A glycine, with no side chain to shield its backbone, sat in a loop of the target, a DUF4242 domain-containing protein from Lysobacter. The site around it took in two helical stretches and a loop near the N-terminus.

Target sequence: MPRYLIERAFAADLAIPAGGEGARDCARIASINGDSGVNWLHSYVSADRRRTFCIYDAPSPEAIRQAARRNGLPVASIIEISDLSPFFYF

Starting binder, a nanobody: QVQLVESGGGLVQAGGSLRLSCAASGSVSNITNMGWYRQAPGKERELVAAIISGFLKLYADSVKGRFTISRDNAKNTVYLQMNSLKPEDTAVYYCNFEIYDEDDEDGETYDYWGKGTPVTVSS

A model of the two together, with the target as the first chain:
Amino acid sequence: MPRYLIERAFAADLAIPAGGEGARDCARIASINGDSGVNWLHSYVSADRRRTFCIYDAPSPEAIRQAARRNGLPVASIIEISDLSPFFYF
Amino acid sequence: QVQLVESGGGLVQAGGSLRLSCAASGSVSNITNMGWYRQAPGKERELVAAIISGFLKLYADSVKGRFTISRDNAKNTVYLQMNSLKPEDTAVYYCNFEIYDEDDEDGETYDYWGKGTPVTVSS
């Protein structure tokens, strides 16, 4: 399954809830993603908290965009990626 | 089909508080985002606060620490608690819901806007 890097841009600083409330919200996002055939692997938040960079496995960019619409999450760009590691050539 | 009704606006003295409410009428599912925007005379409409994906909260720099956005999913209602109000907060406040339409062939989202509720902060 192809892997993608998704940039999301927000109009203001993110205030991400801590603890159990945040866990429930992430579980809901993961469930919607599963229904759309995409797998959320990891996310990074920029230092200014205005952008996220999310790593997904998905069948296509359109599947990612549909999952984002269902979740209400913005998409600034989608770039197909692959791993690069010093062990790749071994 | 979906109508948004704002309430809670009015006249208040500087330093005062107001609580805005916005409720969706009708049968509504799949609300993805809720937000408050404002427009002062002669200015462009600007974001005040939003709840993204049901939990991620955004606040404009000018309102951080003074305003709090919250929601009641059972009533499809979003709130804006406005404390320590300043004359520069004077504007018409609009609520916005973004709704995902699962019945649409393309699976698109649609924005709905209220008619606005005026807020005046006197010095």

All structures and outcomes here were predicted by computation, and none was measured. Numbering runs sequentially along each chain, without an antibody scheme. At the start, the binder's CDR1 lay against that glycine, target Gly72, while CDR2 reached target Phe10 and Ile29, and CDR3 faced target Arg69 and Arg70.

## Step 1: Asn33Ile

Asn33Ile in CDR1 gave a better predicted binder and became the working design. The asparagine had hydrogen-bonded to the backbone of target Gly72, whereas isoleucine simply rested against it. Binder Ile52 gained contact with target Phe10 and Gly72, and binder Leu47 with target Ala11. This nonpolar packing seemed to outweigh losses at binder Thr32 and Ser53.

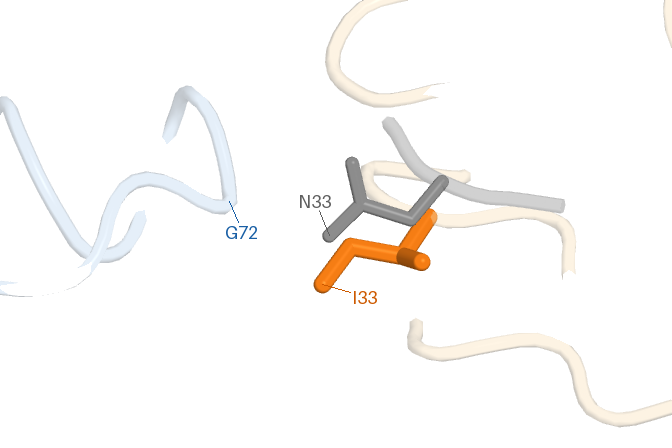
Asn33Ile beside target Gly72, with the old side chain gray, the new one orange and the target blue. Each close-up shows one of several predicted models, with close polar atoms joined by dashes; a bond that most other predictions lack is treated as absent in the text.

## Step 2: Tyr100Thr

Carrying Tyr100Thr in CDR3, the binder was predicted to attach far less firmly. Tyrosine had lain against target Arg69 and Arg70 and hydrogen-bonded to Gln66. Threonine managed only a hydrogen bond to the Arg69 backbone, probably being too short to cover the long arginine side chains. Tyrosine stayed.

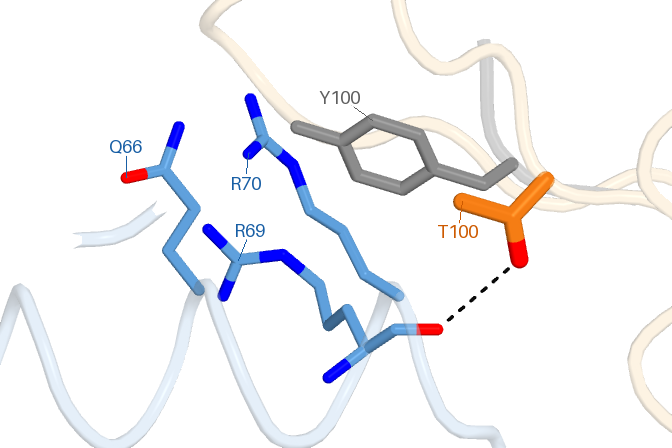
Tyr100Thr with target Gln66, Arg69 and Arg70.

## Step 3: Ile33Ser and Tyr59Phe

Ile33Ser in CDR1 with Tyr59Phe in CDR2 made a much worse predicted binder, and both were dropped. Serine had no steady target contact, and binder Ile52 lost target Gly72 and Leu73. Phenylalanine preserved the tyrosine's backbone hydrogen bond with target Asp13 and its contact with Ala15. Suspicion therefore fell on the serine, though it was not tested alone.

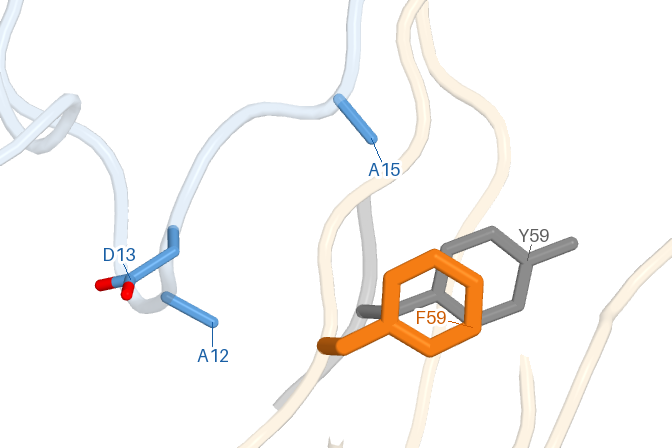
Tyr59Phe with target Ala12, Asp13 and Ala15.

## Step 4: Phe55Ile and Glu102Asp

With Phe55Ile in CDR2 and Glu102Asp in CDR3 swapped in, modelled binding ended up stronger, and both were carried forward. Isoleucine kept the ring's contacts with target Asp25, Arg28 and Ile29, giving up Ile32. Neither acid at binder position 102 held a steady contact. A compact branched side chain may have fitted the target helix better, but the pairing left the credit unassigned.

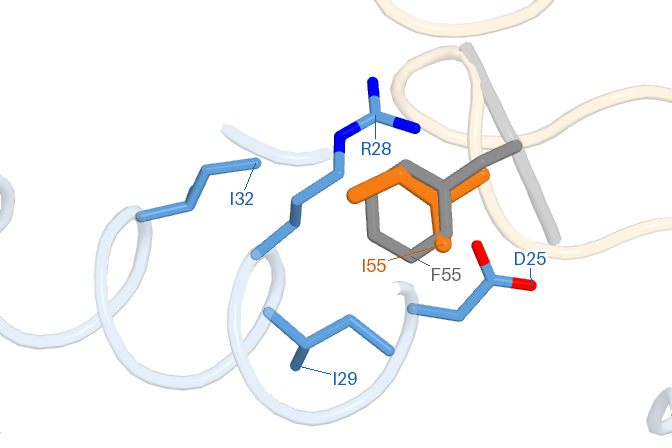
Phe55Ile with target Asp25, Arg28, Ile29 and Ile32.

## Step 5: Tyr59Gln and Tyr100Gln

With Tyr59Gln and Tyr100Gln, expected affinity fell steeply, so both tyrosines stayed. Binder Gln59 kept the backbone bond with target Asp13 but lost Ala15, while binder Gln100 left target Arg69 and only grazed Arg70. Binder Gly107 also lost its backbone bond to target Arg69. Flexible amides were apparently poor replacements for broad rings at one or both positions.

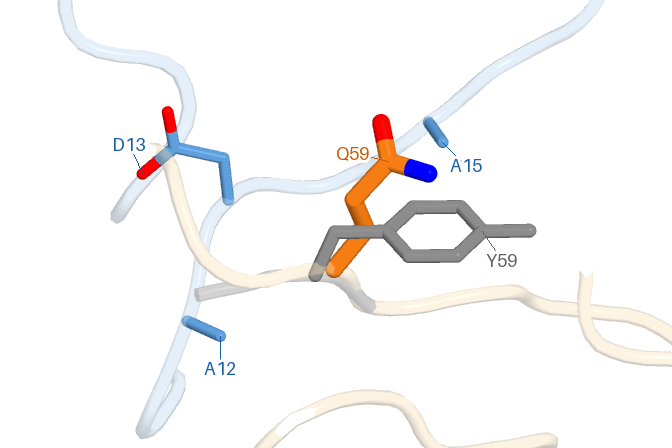
Tyr59Gln with target Ala12, Asp13 and Ala15.

## Step 6: Leu58Arg and Tyr59Trp

The Leu58Arg and Tyr59Trp variant was predicted to bind far less strongly than the working design and was set aside. It could not be placed reliably on the target, so its contacts were unknown. Binder Leu58 had nestled among target Phe10, Ala12 and Leu14. A charge in that nonpolar patch, a larger ring next door, or both could have disrupted the fit of CDR2.

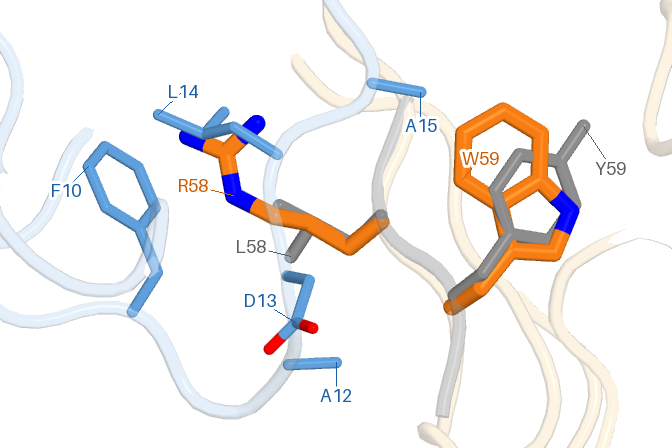
Leu58Arg and Tyr59Trp laid onto the earlier design's pose, with target Phe10 and Ala12 through Ala15.

## Step 7: Thr32Arg and Ile55His

Thr32Arg in CDR1 with Ile55His yielded a worse predicted binder, and neither was kept. Threonine had touched target Asn71; arginine instead reached Arg70 and Gly72 and hydrogen-bonded to the Arg69 backbone. Histidine lost target Ile29. The cost may have come from that lost nonpolar contact or from bringing positive charge near the target's arginines.

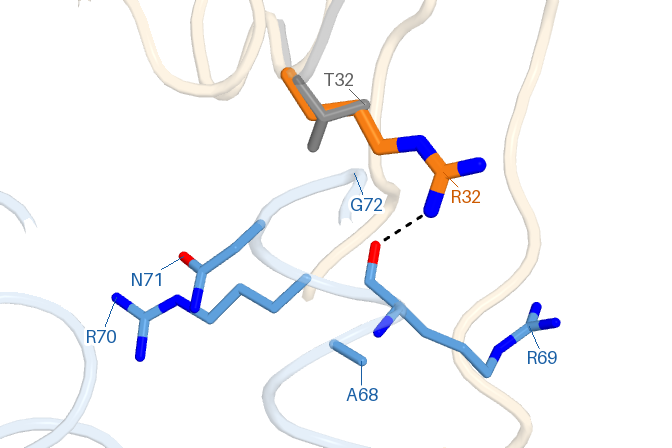
Thr32Arg with target Ala68 through Gly72.

## Step 8: Thr32Val and Ser53Ala

Carrying Thr32Val and, in CDR2, Ser53Ala, the binder was expected to hold less firmly, and the pair was dropped. Each substitution removed a hydroxyl. Valine kept target Asn71 and added Gly72, while alanine touched Asn71 without the serine's hydrogen bond to its backbone. Losing that bond was a plausible cause, though not an isolated one.

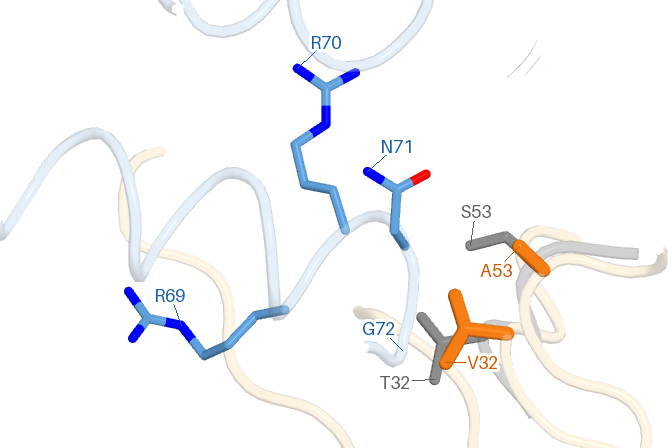
Thr32Val and Ser53Ala with target Arg69 through Gly72.

## Step 9: Asp106Tyr

Asp106Tyr in CDR3 brought essentially no change in predicted binding. Both residues hydrogen-bonded to target Arg69 through their own backbone, which probably explained why such different side chains fared alike. The working design kept its aspartate.

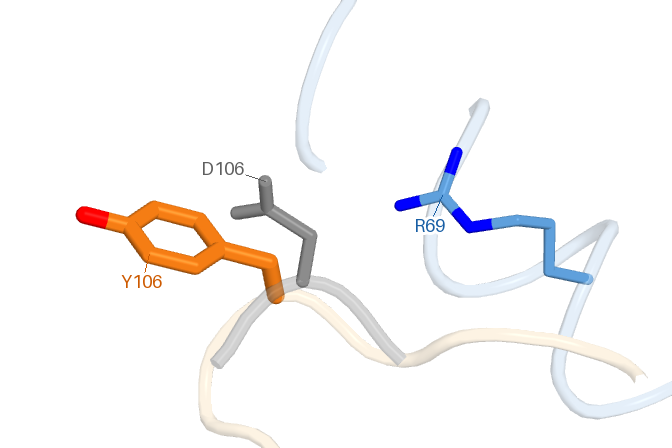
Asp106Tyr with target Arg69.

## Step 10: Ile55Trp

With Ile55Trp swapped in, computed binding ended up far weaker, and isoleucine stayed. Tryptophan kept target Asp25 and Ile29 and reached Pro17, but lost Arg28. Neighbouring binder Leu56 shifted from target Ile29 to Phe10. The indole was probably too bulky to sit on this helix without disturbing its neighbours.

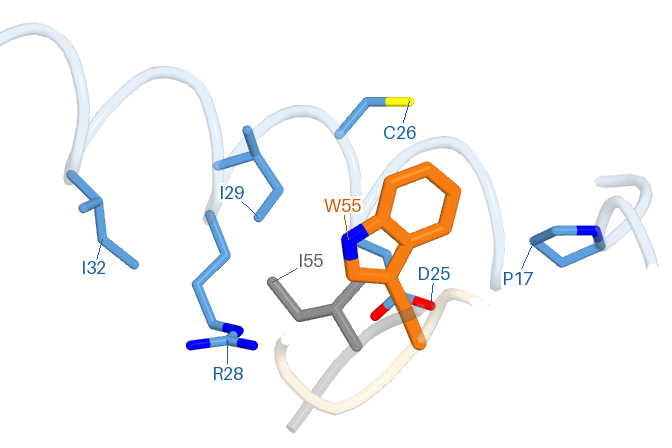
Ile55Trp with target Pro17, Asp25, Arg28 and Ile29.

## Step 11: Ser53Val and Thr109Val

With Ser53Val and, in CDR3, Thr109Val, predicted affinity decreased, and neither was retained. Binder Val53 met target Ile32 and Asn71, and binder Val109 settled against target Arg69, which threonine had only brushed. The added packing apparently failed to repay the hydrogen bond to the target Asn71 backbone, lost here as it had been with alanine.

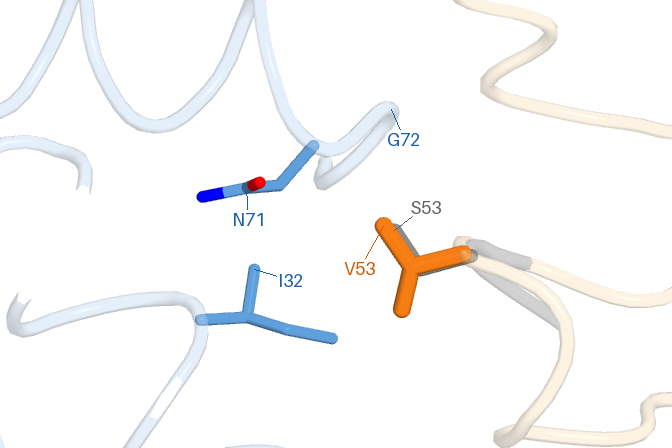
Ser53Val with target Ile32, Asn71 and Gly72.

## Step 12: Asp106Tyr and Thr109Glu

The Asp106Tyr and Thr109Glu variant was modelled as binding more strongly than the working design and replaced it. Direct contacts explained little: the tyrosine held nothing steadily, and the glutamate only skimmed target Arg69. Backbone bonds from binder positions 106 and 107 to that arginine vanished, while binder Tyr100 and Asp102 gained contact with target Gln66, and binder Thr32 with target Gly72. Since Asp106Tyr alone had been neutral, Thr109Glu seemed necessary for the gain, perhaps by repositioning CDR3 together with the tyrosine.

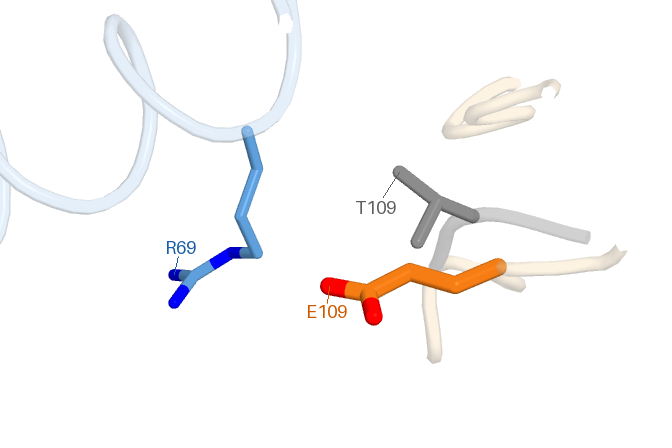
Thr109Glu with target Arg69.

## Step 13: Thr32Ser

Thr32Ser produced a much worse predicted binder, so threonine stayed. It had rested on target Asn71 and Gly72, whereas serine made only glancing contact from Arg69 through Gly72. Binder Tyr100 and Asp102 also lost their hydrogen bonds to target Gln66. The threonine's methyl group appeared to help seat CDR1 and, indirectly, CDR3.

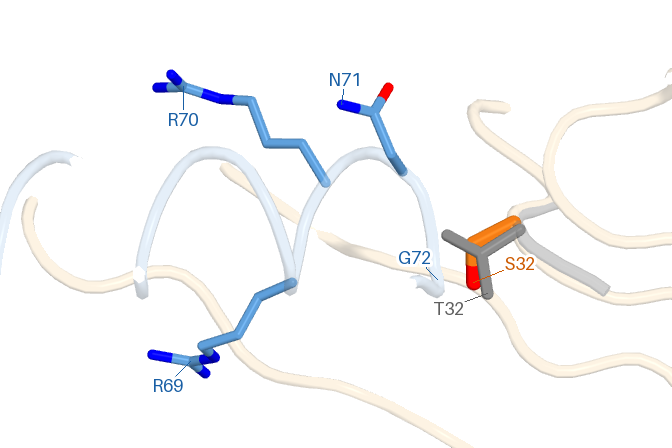
Thr32Ser with target Arg69 through Gly72.

## Step 14: Ile33Val and Ile55Leu

Carrying Ile33Val and Ile55Leu, the binder was predicted to attach less firmly, and both isoleucines remained. Valine still touched target Gly72, but leucine kept only target Arg28, losing Asp25 and Ile29. Shape thus seemed to matter at binder position 55 beyond hydrophobicity, although the smaller valine could also have contributed.

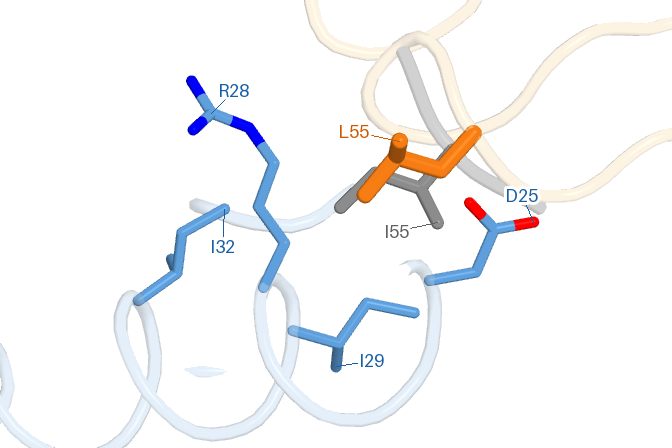
Ile55Leu with target Asp25, Arg28, Ile29 and Ile32.

## Step 15: Tyr100Glu and Asp102Val

Tyr100Glu with Asp102Val made a far worse computed binder and was discarded. Glutamate touched target Arg70 but lost Gln66 and Arg69. Valine gave up the aspartate's hydrogen bond to target Gln66 and its salt bridge with Arg70. Moving the negative charge along CDR3 apparently could not replace what the ring and acid had done together.

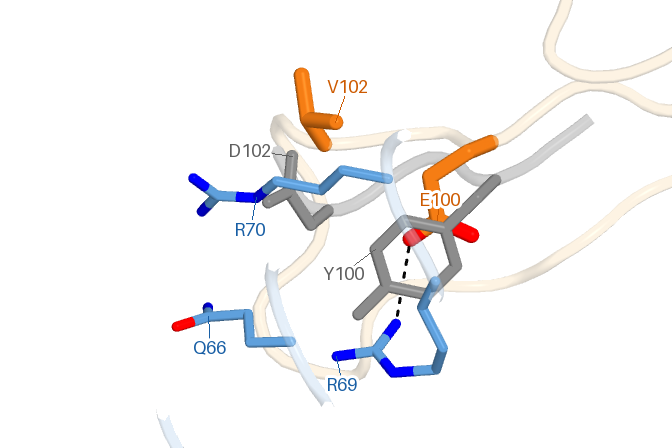
Tyr100Glu and Asp102Val with target Gln66, Arg69 and Arg70.

## Step 16: Ile52Ser and Ser53His

With Ile52Ser and Ser53His swapped into CDR2, predicted binding ended up much weaker, and neither was kept. Isoleucine had bridged target Phe10, Gly72 and Leu73, whereas serine scarcely reached Asn71 and Gly72. Histidine traded the bond to the target Asn71 backbone for contact with Ile32. Binder Thr32 and Leu47 also lost their contacts, and a new salt bridge from binder Lys57 to target Glu21 evidently did not compensate.

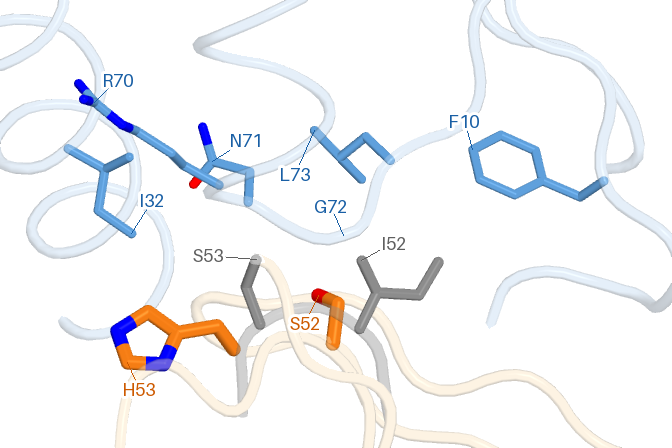
Ile52Ser and Ser53His with target Phe10, Ile32 and Arg70 through Leu73.

## The final design

The best design came from step 12 and carried Asn33Ile, Phe55Ile, Glu102Asp, Asp106Tyr and Thr109Glu. It was predicted to bind far better than the starting nanobody, with a confidently modelled interface.

Final sequence: QVQLVESGGGLVQAGGSLRLSCAASGSVSNITIMGWYRQAPGKERELVAAIISGILKLYADSVKGRFTISRDNAKNTVYLQMNSLKPEDTAVYYCNFEIYDDDDEYGEEYDYWGKGTPVTVSS

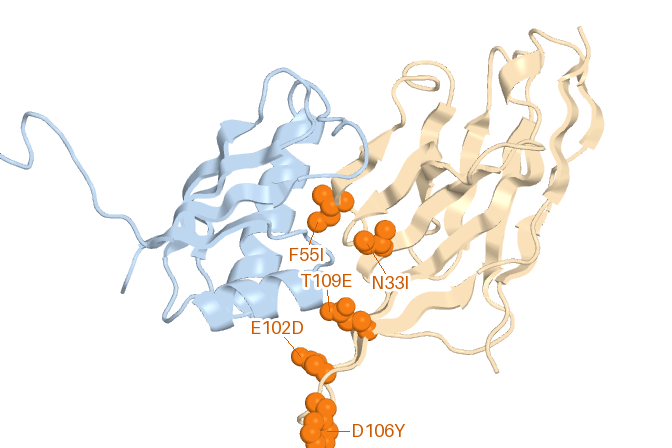
The final complex, with the target pale blue, the binder pale orange and side chains changed from the start as orange spheres.

## What the predictions favored

The predictions favored nonpolar cover for target Gly72, Phe10 and Leu14, supplied by binder Ile33, Ile52 and Leu58. Beside these, they favored threonine at binder position 32 and a serine at 53 able to bond to the target Asn71 backbone. Isoleucine at binder position 55 suited the target helix at Asp25, Arg28 and Ile29, while the backbones of binder Lys57 and Tyr59 paired with target Ala15 and Asp13. Facing target Gln66, Arg69 and Arg70, the preferred CDR3 had tyrosine at 100 and acids at 102 and 109.

The clearest things to avoid in the binder, each tested alone, were serine at 32, tryptophan at 55 and threonine at 100. Paired substitutions argued less directly against serine at 33 or 52, arginine at 58, and any loss of the hydroxyl at 53.